Student: The target is inorganic diphosphatase from Plesiocystis pacifica, and the binder is a nanobody.
Target sequence: MRVEVPRGSFVKRRPDGSVDFVSPLPSPFDYGSIEDTLAPDGDPMDALILGRQRLVVGARVEVEVWGRVDMLDAGVPDPKCVCTIRGGGPPGERDWRRVWAFFARYVRLKSALNWVRGAARPTRLLGVTRHPRR
Starting nanobody: QVQLQESGGGLVQAGGSLRLSCAGSGRTSIVYQVAWFRQAPGKEREFVSSILLDSGYTVYRDSVKGRFTIARDNAANAVYLQMNSLKPEDTAVYYCAAIDEFYRIKYWGQGTQVTVSS

Backbone model:
Amino acid sequence: MRVEVPRGSFVKRRPDGSVDFVSPLPSPFDYGSIEDTLAPDGDPMDALILGRQRLVVGARVEVEVWGRVDMLDAGVPDPKCVCTIRGGGPPGERDWRRVWAFFARYVRLKSALNWVRGAARPTRLLGVTRHPRR
Amino acid sequence: QVQLQESGGGLVQAGGSLRLSCAGSGRTSIVYQVAWFRQAPGKEREFVSSILLDSGYTVYRDSVKGRFTIARDNAANAVYLQMNSLKPEDTAVYYCAAIDEFYRIKYWGQGTQVTVSS
Repeated sequence: MRVEVPRGSFVKRRPDGSVDFVSPLPSPFDYGSIEDTLAPDGDPMDALILGRQRLVVGARVEVEVWGRVDMLDAGVPDPKCVCTIRGGGPPGERDWRRVWAFFARYVRLKSALNWVRGAARPTRLLGVTRHPRR
Repeated sequence: QVQLQESGGGLVQAGGSLRLSCAGSGRTSIVYQVAWFRQAPGKEREFVSSILLDSGYTVYRDSVKGRFTIARDNAANAVYLQMNSLKPEDTAVYYCAAIDEFYRIKYWGQGTQVTVSS
């Protein structure tokens, strides 16, 4: 996984370091993309890393995938993997509640922002699914 | 155990057309998505287009939208990429890839060269 948004940041960066967008909420998770994946929108799968680590933009880390956030962003599927650093063990119940709470707030705020910008299609959380370890 | 075989590459003048084909064999039932990628010398491999096999939903990179069409041929167990209005910038090795139900890219073809001369 390559880190694009360090925990506590509002700013997502492209691989070349340029700003991709500014989030309306600080990310409580390290956030990035998983190599050798393809999401339905043609990009690598987005991922969030749980835990207390502090990573920097451009860091490459090995992760374990424990589940998925399924959401729509202005009507477009935007799934996200829920991960930990390799060897960090499975997320606890508190971790899953934090994932849910963040994305529930994020989609409501993003939906309001999209509506102000004239987008009619919903941004909404479809669910959080836990996977058995691969 | 899926094997992917690309065909249809070659040399074409700018403004011309080519059709690439990606034929699948083996346990193709585990394939949920097929995509085309391309790689020019000295550059990173980049996404071109994809199709979800169950719904037929397609995605294109912006630079090829309107010029390229991805579609499946169920009778031939294949996916093709129709490339129209070709530009020199489209010169690359084109790879097809098979994606499983967990969004993992599991299988790659060997690649086929596309060269667009001005």
Every structure and outcome here is computed, not measured: a model predicts each interface and judges from it how binding changes.

Student: After tryptophan in place of Arg104, in CDR3, how well does this binder bind?

Tutor: Probably better than before. (Numbering runs straight along each chain.) Arg104 only grazes the target's Asp36 and Thr37. Trp104 packs against both and adds Ile34, while the binder's unchanged Phe102 picks up the target's Arg134. The likely reason is size: the broad aromatic ring covers more surface. The incumbent now carries Trp104.

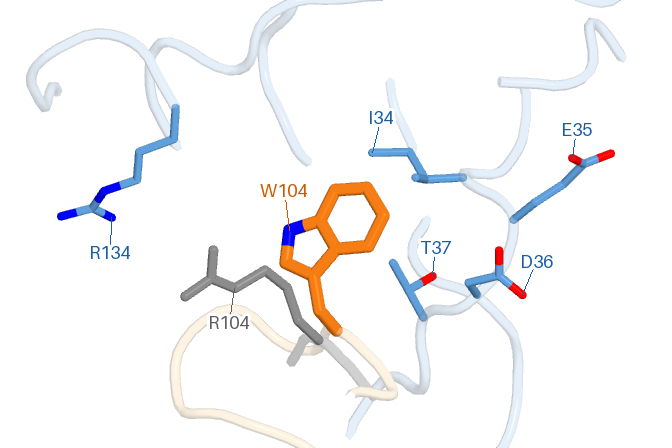
Tryptophan in place of Arg104 (old side chain gray, new one orange), near the target's Ile34, Asp36, Thr37 and Arg134 (blue). Only one of the repeated predictions is pictured each time, with dashes for its possible hydrogen bonds; the discussion ignores those that don't recur across predictions.

Student: Next come two mutations together: leucine in place of Ala35, in CDR1, and tryptophan in place of Tyr103, in CDR3. Do they help or hurt?

Tutor: They hurt, and the predicted loss is large. In the incumbent, Ala35 lightly touches the target's Leu38. Tyr103 does much more: its backbone pairs with that of Leu38, and its ring packs on Leu38, Pro40 and Met45. With both mutations the model finds no placement it trusts, so there are no new contacts to read. Two bulkier side chains may crowd a close-fitting spot, but the pair can't say which is to blame. The incumbent stays.

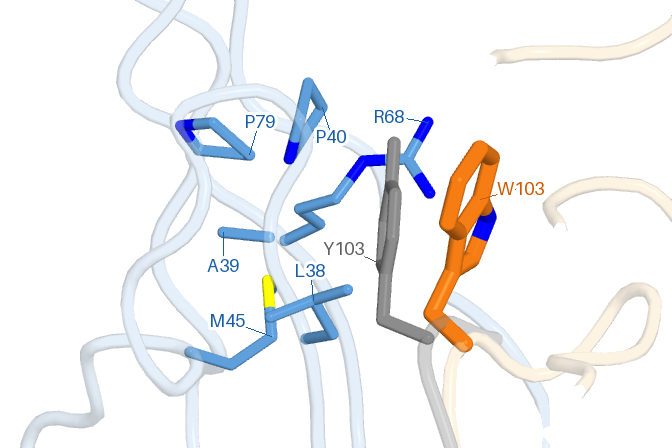
Tryptophan in place of Tyr103, laid onto the earlier design's pose, near the target's Leu38, Pro40, Met45 and Arg68.

Student: Does asparagine in place of Tyr103 leave the binding affinity of the binder intact?

Tutor: Yes, predicted affinity is about the same. The backbone pairing with the target's Leu38 survives. Asn103 gives up the tyrosine's packing on Leu38 and Pro40 but keeps Met45, and its side chain hydrogen-bonds to the backbone of Leu38 and to Arg68. New polar contacts probably offset the lost aromatic packing. With no gain, Tyr103 stays in the incumbent.

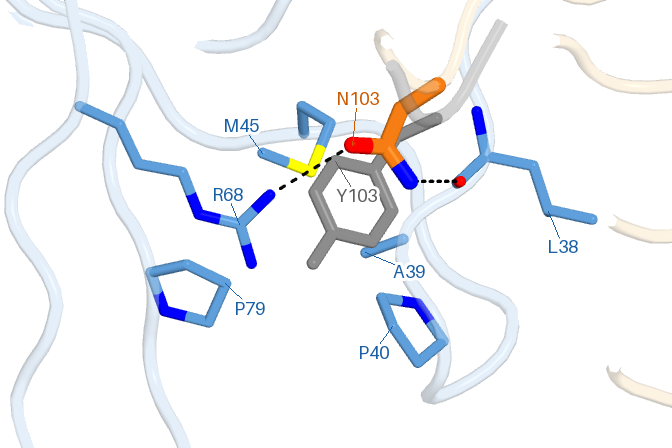
Asparagine in place of Tyr103, near the target's Leu38, Pro40, Met45 and Arg68.

Student: Now glutamine in place of Val59, in CDR2, with tryptophan in place of Phe102, in CDR3. Does the pair make this binder a better binder?

Tutor: Yes, by prediction it does. Residue 59 packs on the target's Asp41 either way. Residue 102 changes more: Phe102 sits on Arg134, whereas Trp102 packs on Gly67, Arg68, Thr129 and His131. The binder's Phe37 also gains Leu38, and its Tyr57 gains Pro40. The larger ring's wider reach is a plausible cause, though the two mutations arrive together. Both join Trp104 in the incumbent.

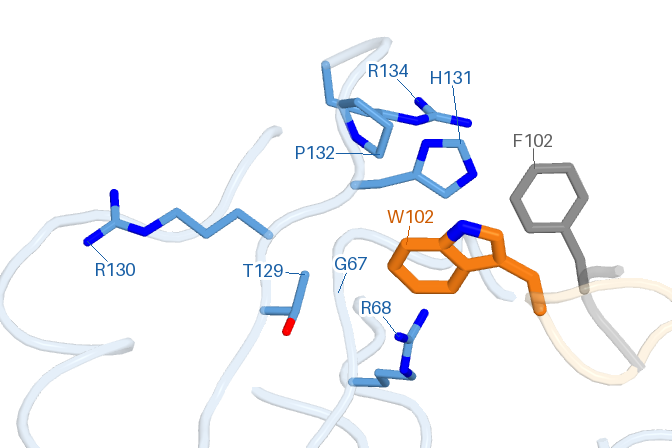
Tryptophan in place of Phe102, near the target's Gly67, Arg68, Thr129 and His131.

Student: Would swapping the incumbent for a design with proline in place of Leu52, in CDR2, and arginine in place of Trp102 improve our hit against the target?

Tutor: No, the model expects a setback. Leu52 packs on the target's Pro40, and Pro52 holds nothing steadily. Arg102 keeps only His131 of the tryptophan's four partners. Phe37 and Tyr57 lose the contacts they had just gained, although Trp104 picks up Asp36. Arginine also brings positive charge close to the target's Arg68, which may count against it, but the shares of the two mutations can't be separated. The incumbent stays.

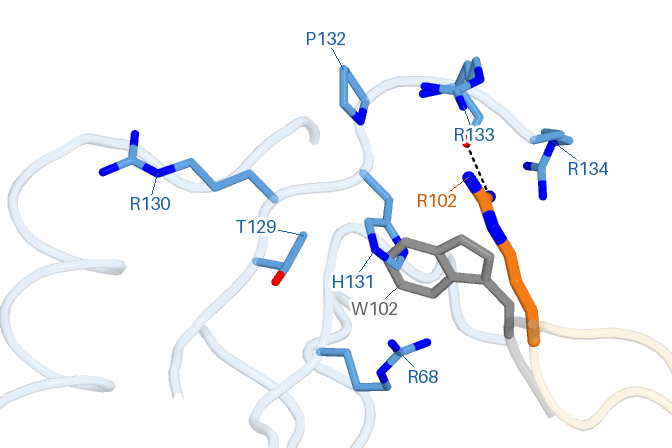
Arginine in place of Trp102, near the target's Arg68, Thr129, Arg130 and His131.

Student: After methionine in place of Gln33, in CDR1, how well does this binder bind?

Tutor: Probably less well than before. The side chain of Gln33 hydrogen-bonds to the backbone of the target's Leu38 and also packs on that residue. Met33 keeps the packing but can't make the hydrogen bond, which is the likely cost. Gln33 stays.

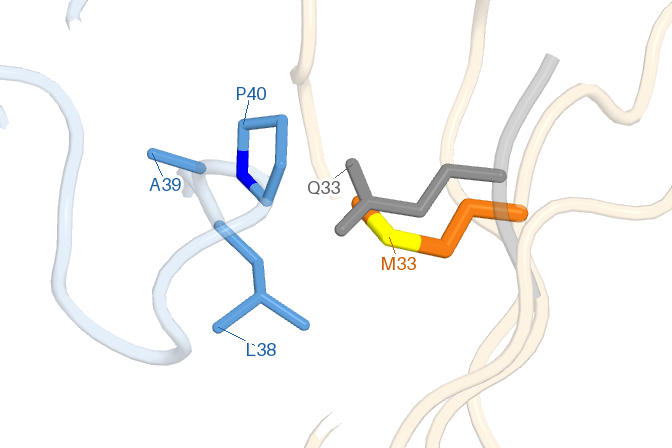
Methionine in place of Gln33, near the target's Leu38, Ala39 and Pro40.

Student: Does glutamine in place of Trp104 help or hurt?

Tutor: Neither, by prediction. Trp104 packs on the target's Ile34 and Thr37, while Gln104 makes only light contact with Asp36 and Thr37. Meanwhile, the binder's Trp102 adds Arg130, which may make up for some of the loss. It looks as if this spot doesn't strictly need an aromatic ring. Trp104 stays in the incumbent.

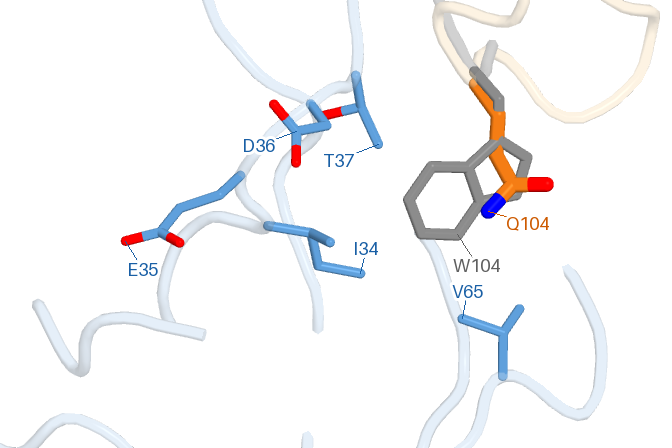
Glutamine in place of Trp104, near the target's Ile34, Asp36 and Thr37.

Student: Methionine in place of Gln33 comes back, this time with histidine in place of Tyr32, also in CDR1. Does the pair leave the binding affinity of the binder intact?

Tutor: No, predicted affinity actually increases. Met33 again loses the hydrogen bond to Leu38, but now it packs on the target's Ala39 as well as Leu38. The backbone of the binder's Glu101 also gains a hydrogen bond to Arg68. Since methionine alone is predicted to hurt, His32 seems to make the difference. Yet neither Tyr32 nor His32 holds a steady contact with the target, so the contacts don't explain how. Both mutations enter the incumbent.

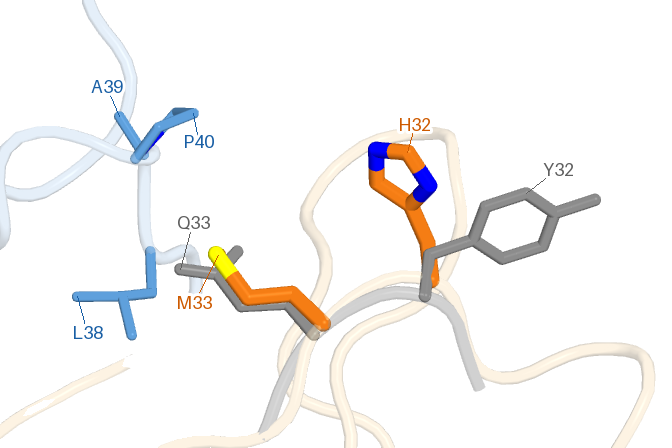
Methionine in place of Gln33 and histidine in place of Tyr32, near the target's Leu38, Ala39 and Pro40.

Student: Does arginine in place of Tyr57, in CDR2, make this binder a better binder?

Tutor: No, a much worse one, the model predicts. Tyr57 packs on the target's Pro40 and Pro77, and Arg57 keeps only Pro77. Elsewhere, Trp102 trades Thr129 for Arg134, and Tyr103 loses Arg68. A charged, flexible side chain is probably a poorer match for two prolines than an aromatic ring. Tyr57 stays.

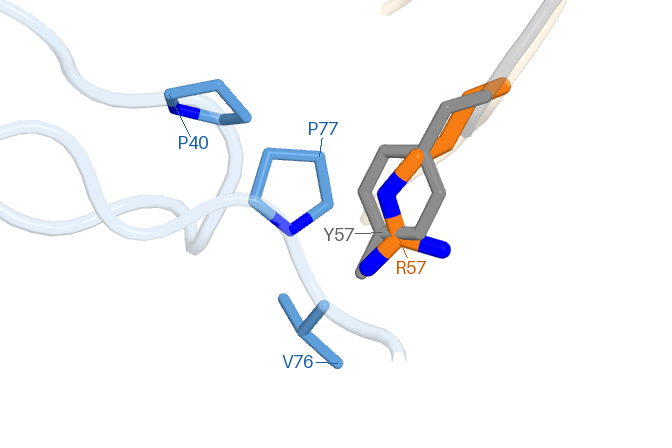
Arginine in place of Tyr57, near the target's Pro40, Val76 and Pro77.

Student: Would swapping the incumbent for the design with histidine in place of Gln59 improve our hit against the target?

Tutor: No, it's predicted to be a lateral change. Gln59 packs on the target's Asp41. His59 does too, and its side chain adds a hydrogen bond to that residue's backbone. The contacts don't show why the extra bond brings no gain. Gln59 stays.

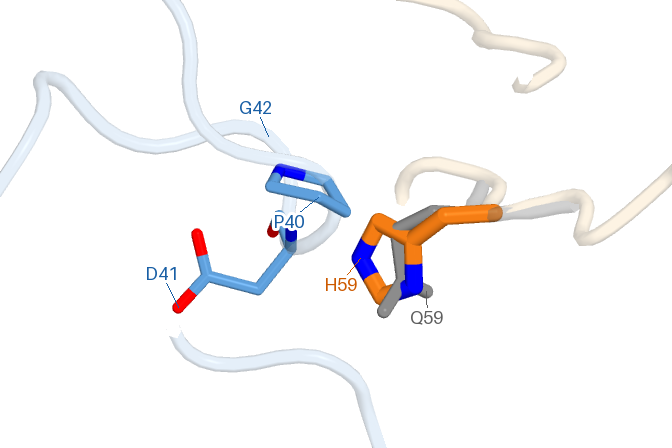
Histidine in place of Gln59, near the target's Pro40, Asp41 and Gly42.

Student: After isoleucine in place of Met33 and tyrosine in place of Ile105, in CDR3, how well does this binder bind?

Tutor: Probably far less well than before. Met33 packs on the target's Leu38 and Ala39. Ile105 pairs backbone to backbone with Asp36 and packs on Asp36, Thr37 and Leu38. With both replaced, the model can't settle on an interface. The larger, more polar tyrosine may not fit where isoleucine sits, but the two mutations aren't tested apart. The incumbent stays.

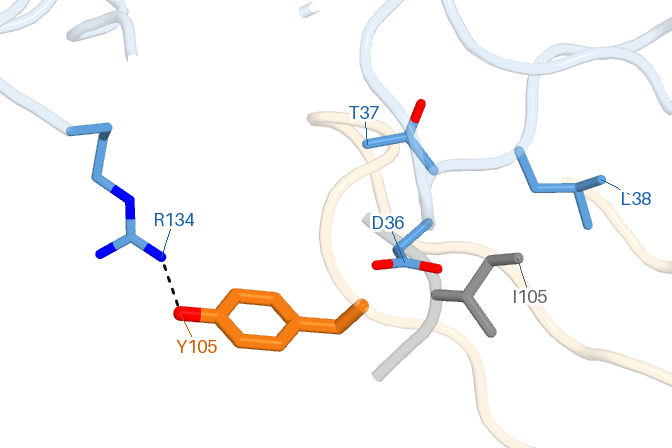
Tyrosine in place of Ile105, near the target's Asp36, Thr37 and Leu38.

Student: Do glycine in place of Ala35 and arginine in place of Tyr57, made together, help or hurt?

Tutor: They hurt, again by a large predicted margin. Gly35 touches the target's Leu38 as lightly as Ala35 does. Arg57 loses Pro40 and only brushes Gly75 and Pro77. Leu52 also lets go of Pro40, Trp102 of Thr129 and Tyr103 of Arg68, despite new contacts with Arg134 and Ala39. Arginine at 57 is predicted to be just as damaging by itself, so it probably accounts for much of this; glycine's share is unknown. The incumbent stays.

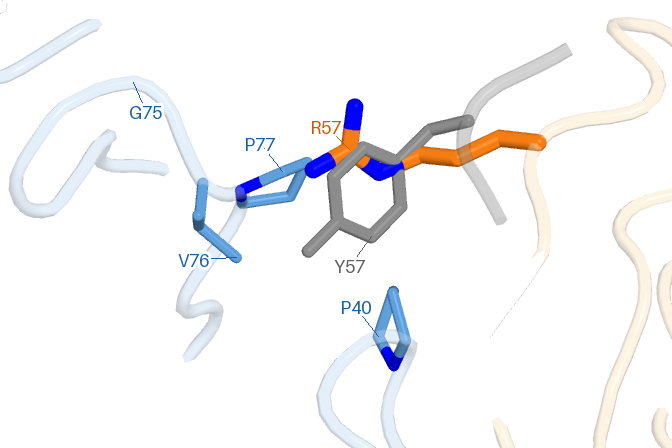
Arginine in place of Tyr57, in the design that also has Gly35, near the target's Pro40, Gly75 and Pro77.

Student: Does valine in place of Gln59, together with glutamine in place of Trp104, leave the binding affinity of the binder intact?

Tutor: No, predicted affinity drops. Val59 still packs on the target's Asp41, but Gln104 only skims Asp36 and Thr37. Leu52 and Tyr57 both lose Pro40, and Trp102 loses Thr129. Glutamine at 104 looks neutral in an earlier incumbent, so either valine matters or the changed surroundings do; the pair doesn't tell us which. The incumbent stays.

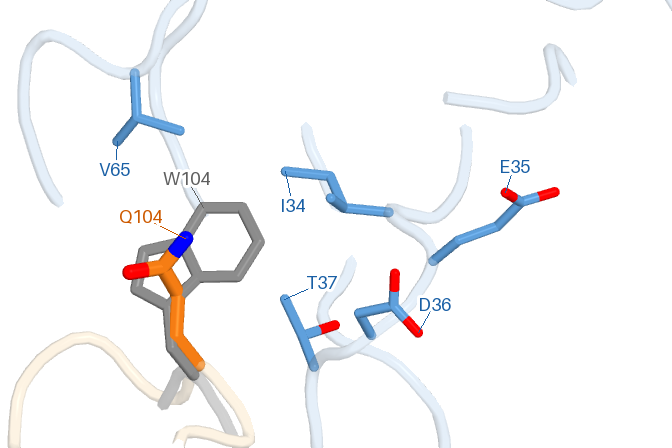
Glutamine in place of Trp104, in the design that also has Val59, near the target's Ile34, Asp36 and Thr37.

Student: Does phenylalanine in place of Tyr57, with valine in place of Tyr103, make this binder a better binder?

Tutor: No, a far worse one, by prediction. Tyr57 packs on the target's Pro40 and Pro77, and Tyr103 on Leu38, Pro40, Met45, Arg68 and Pro79. The model finds no dependable interface for the double mutant. Valine offers neither tyrosine's broad ring nor asparagine's polar contacts, which may be why it fails, though phenylalanine's part stays open. The incumbent stays.

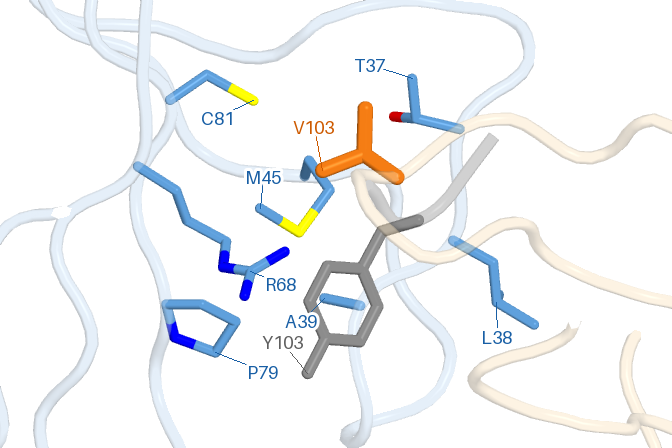
Valine in place of Tyr103, near the target's Leu38, Met45, Arg68 and Pro79.

Student: Would swapping the incumbent for a design with phenylalanine in place of Ser50 and tryptophan in place of Leu52, both in CDR2, improve our hit against the target?

Tutor: No, the prediction is a severe setback. Ser50 lightly touches the target's Leu38 and Pro40, and Leu52 packs on Pro40. With two large aromatics there instead, the predicted interface is no longer reliable. Crowding is a reasonable guess, but which residue causes it is unclear. The incumbent stays.

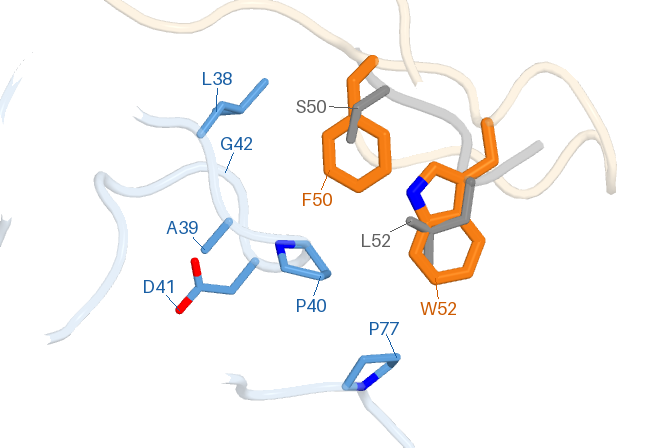
Phenylalanine in place of Ser50 and tryptophan in place of Leu52, near the target's Leu38, Pro40 and Asp41.

Student: After phenylalanine in place of Trp102, how well does this binder bind?

Tutor: Probably less well than before. Trp102 packs on the target's Gly67, Arg68, Thr129 and His131. Phe102 leaves all four for Arg134, while Trp104 gains Asp36. The smaller ring probably covers too little here. This isolates residue 102, and it supports tryptophan as a real contributor to the earlier paired gain. Trp102 stays.

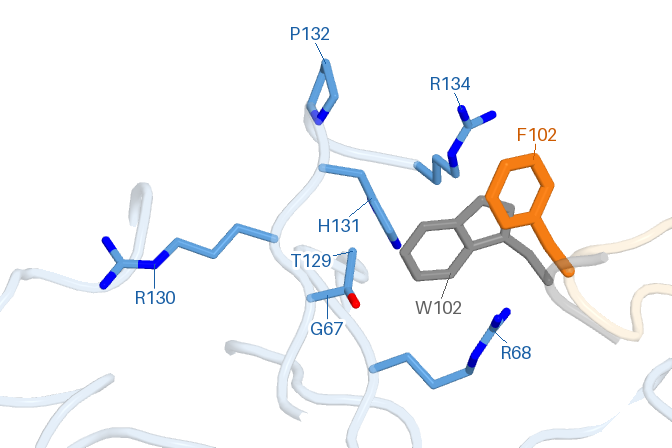
Phenylalanine in place of Trp102, near the target's Gly67, Arg68, Thr129, His131 and Arg134.

Student: Which design ends up best?

Tutor: The incumbent with His32, Met33, Gln59, Trp102 and Trp104, predicted to bind far better than the starting nanobody.
Final nanobody: QVQLQESGGGLVQAGGSLRLSCAGSGRTSIVHMVAWFRQAPGKEREFVSSILLDSGYTQYRDSVKGRFTIARDNAANAVYLQMNSLKPEDTAVYYCAAIDEWYWIKYWGQGTQVTVSS

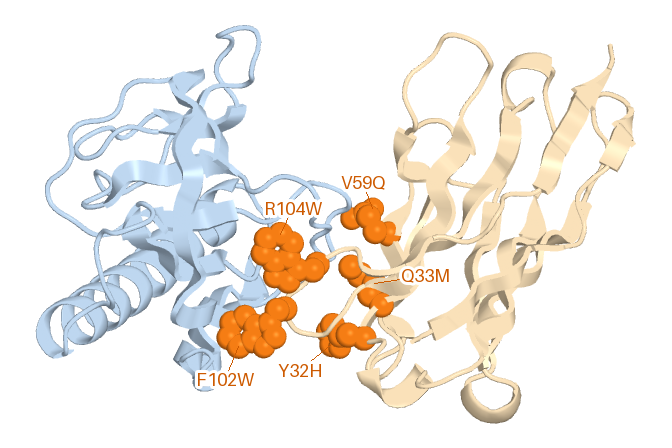
The whole final complex, with the target pale blue, the binder pale orange and the side chains that differ from the start as orange spheres.

Student: So what does this target want from a binder?

Tutor: The predictions favor a mostly aromatic and hydrophobic surface, centered on the target's Leu38 and Pro40. At 102 they favor tryptophan, which spreads over Gly67, Arg68, Thr129 and His131; phenylalanine does worse, and arginine does worse alongside Pro52. At 57, keep tyrosine against the prolines and avoid arginine.

At 103, tyrosine serves well and asparagine matches it in an early design, while tryptophan and valine appear only in failed pairs. Ile105 and Leu52 are also best kept, with less certainty, because their replacements are never tested alone.

Position 104 is more forgiving: tryptophan beats arginine, yet glutamine can equal it. At 59, glutamine and histidine look equivalent over Asp41, and valine remains unresolved. Methionine at 33 is favored only with His32 beside it. Above all, be wary of adding bulk at tightly packed positions, and of judging a mutation apart from its neighbors.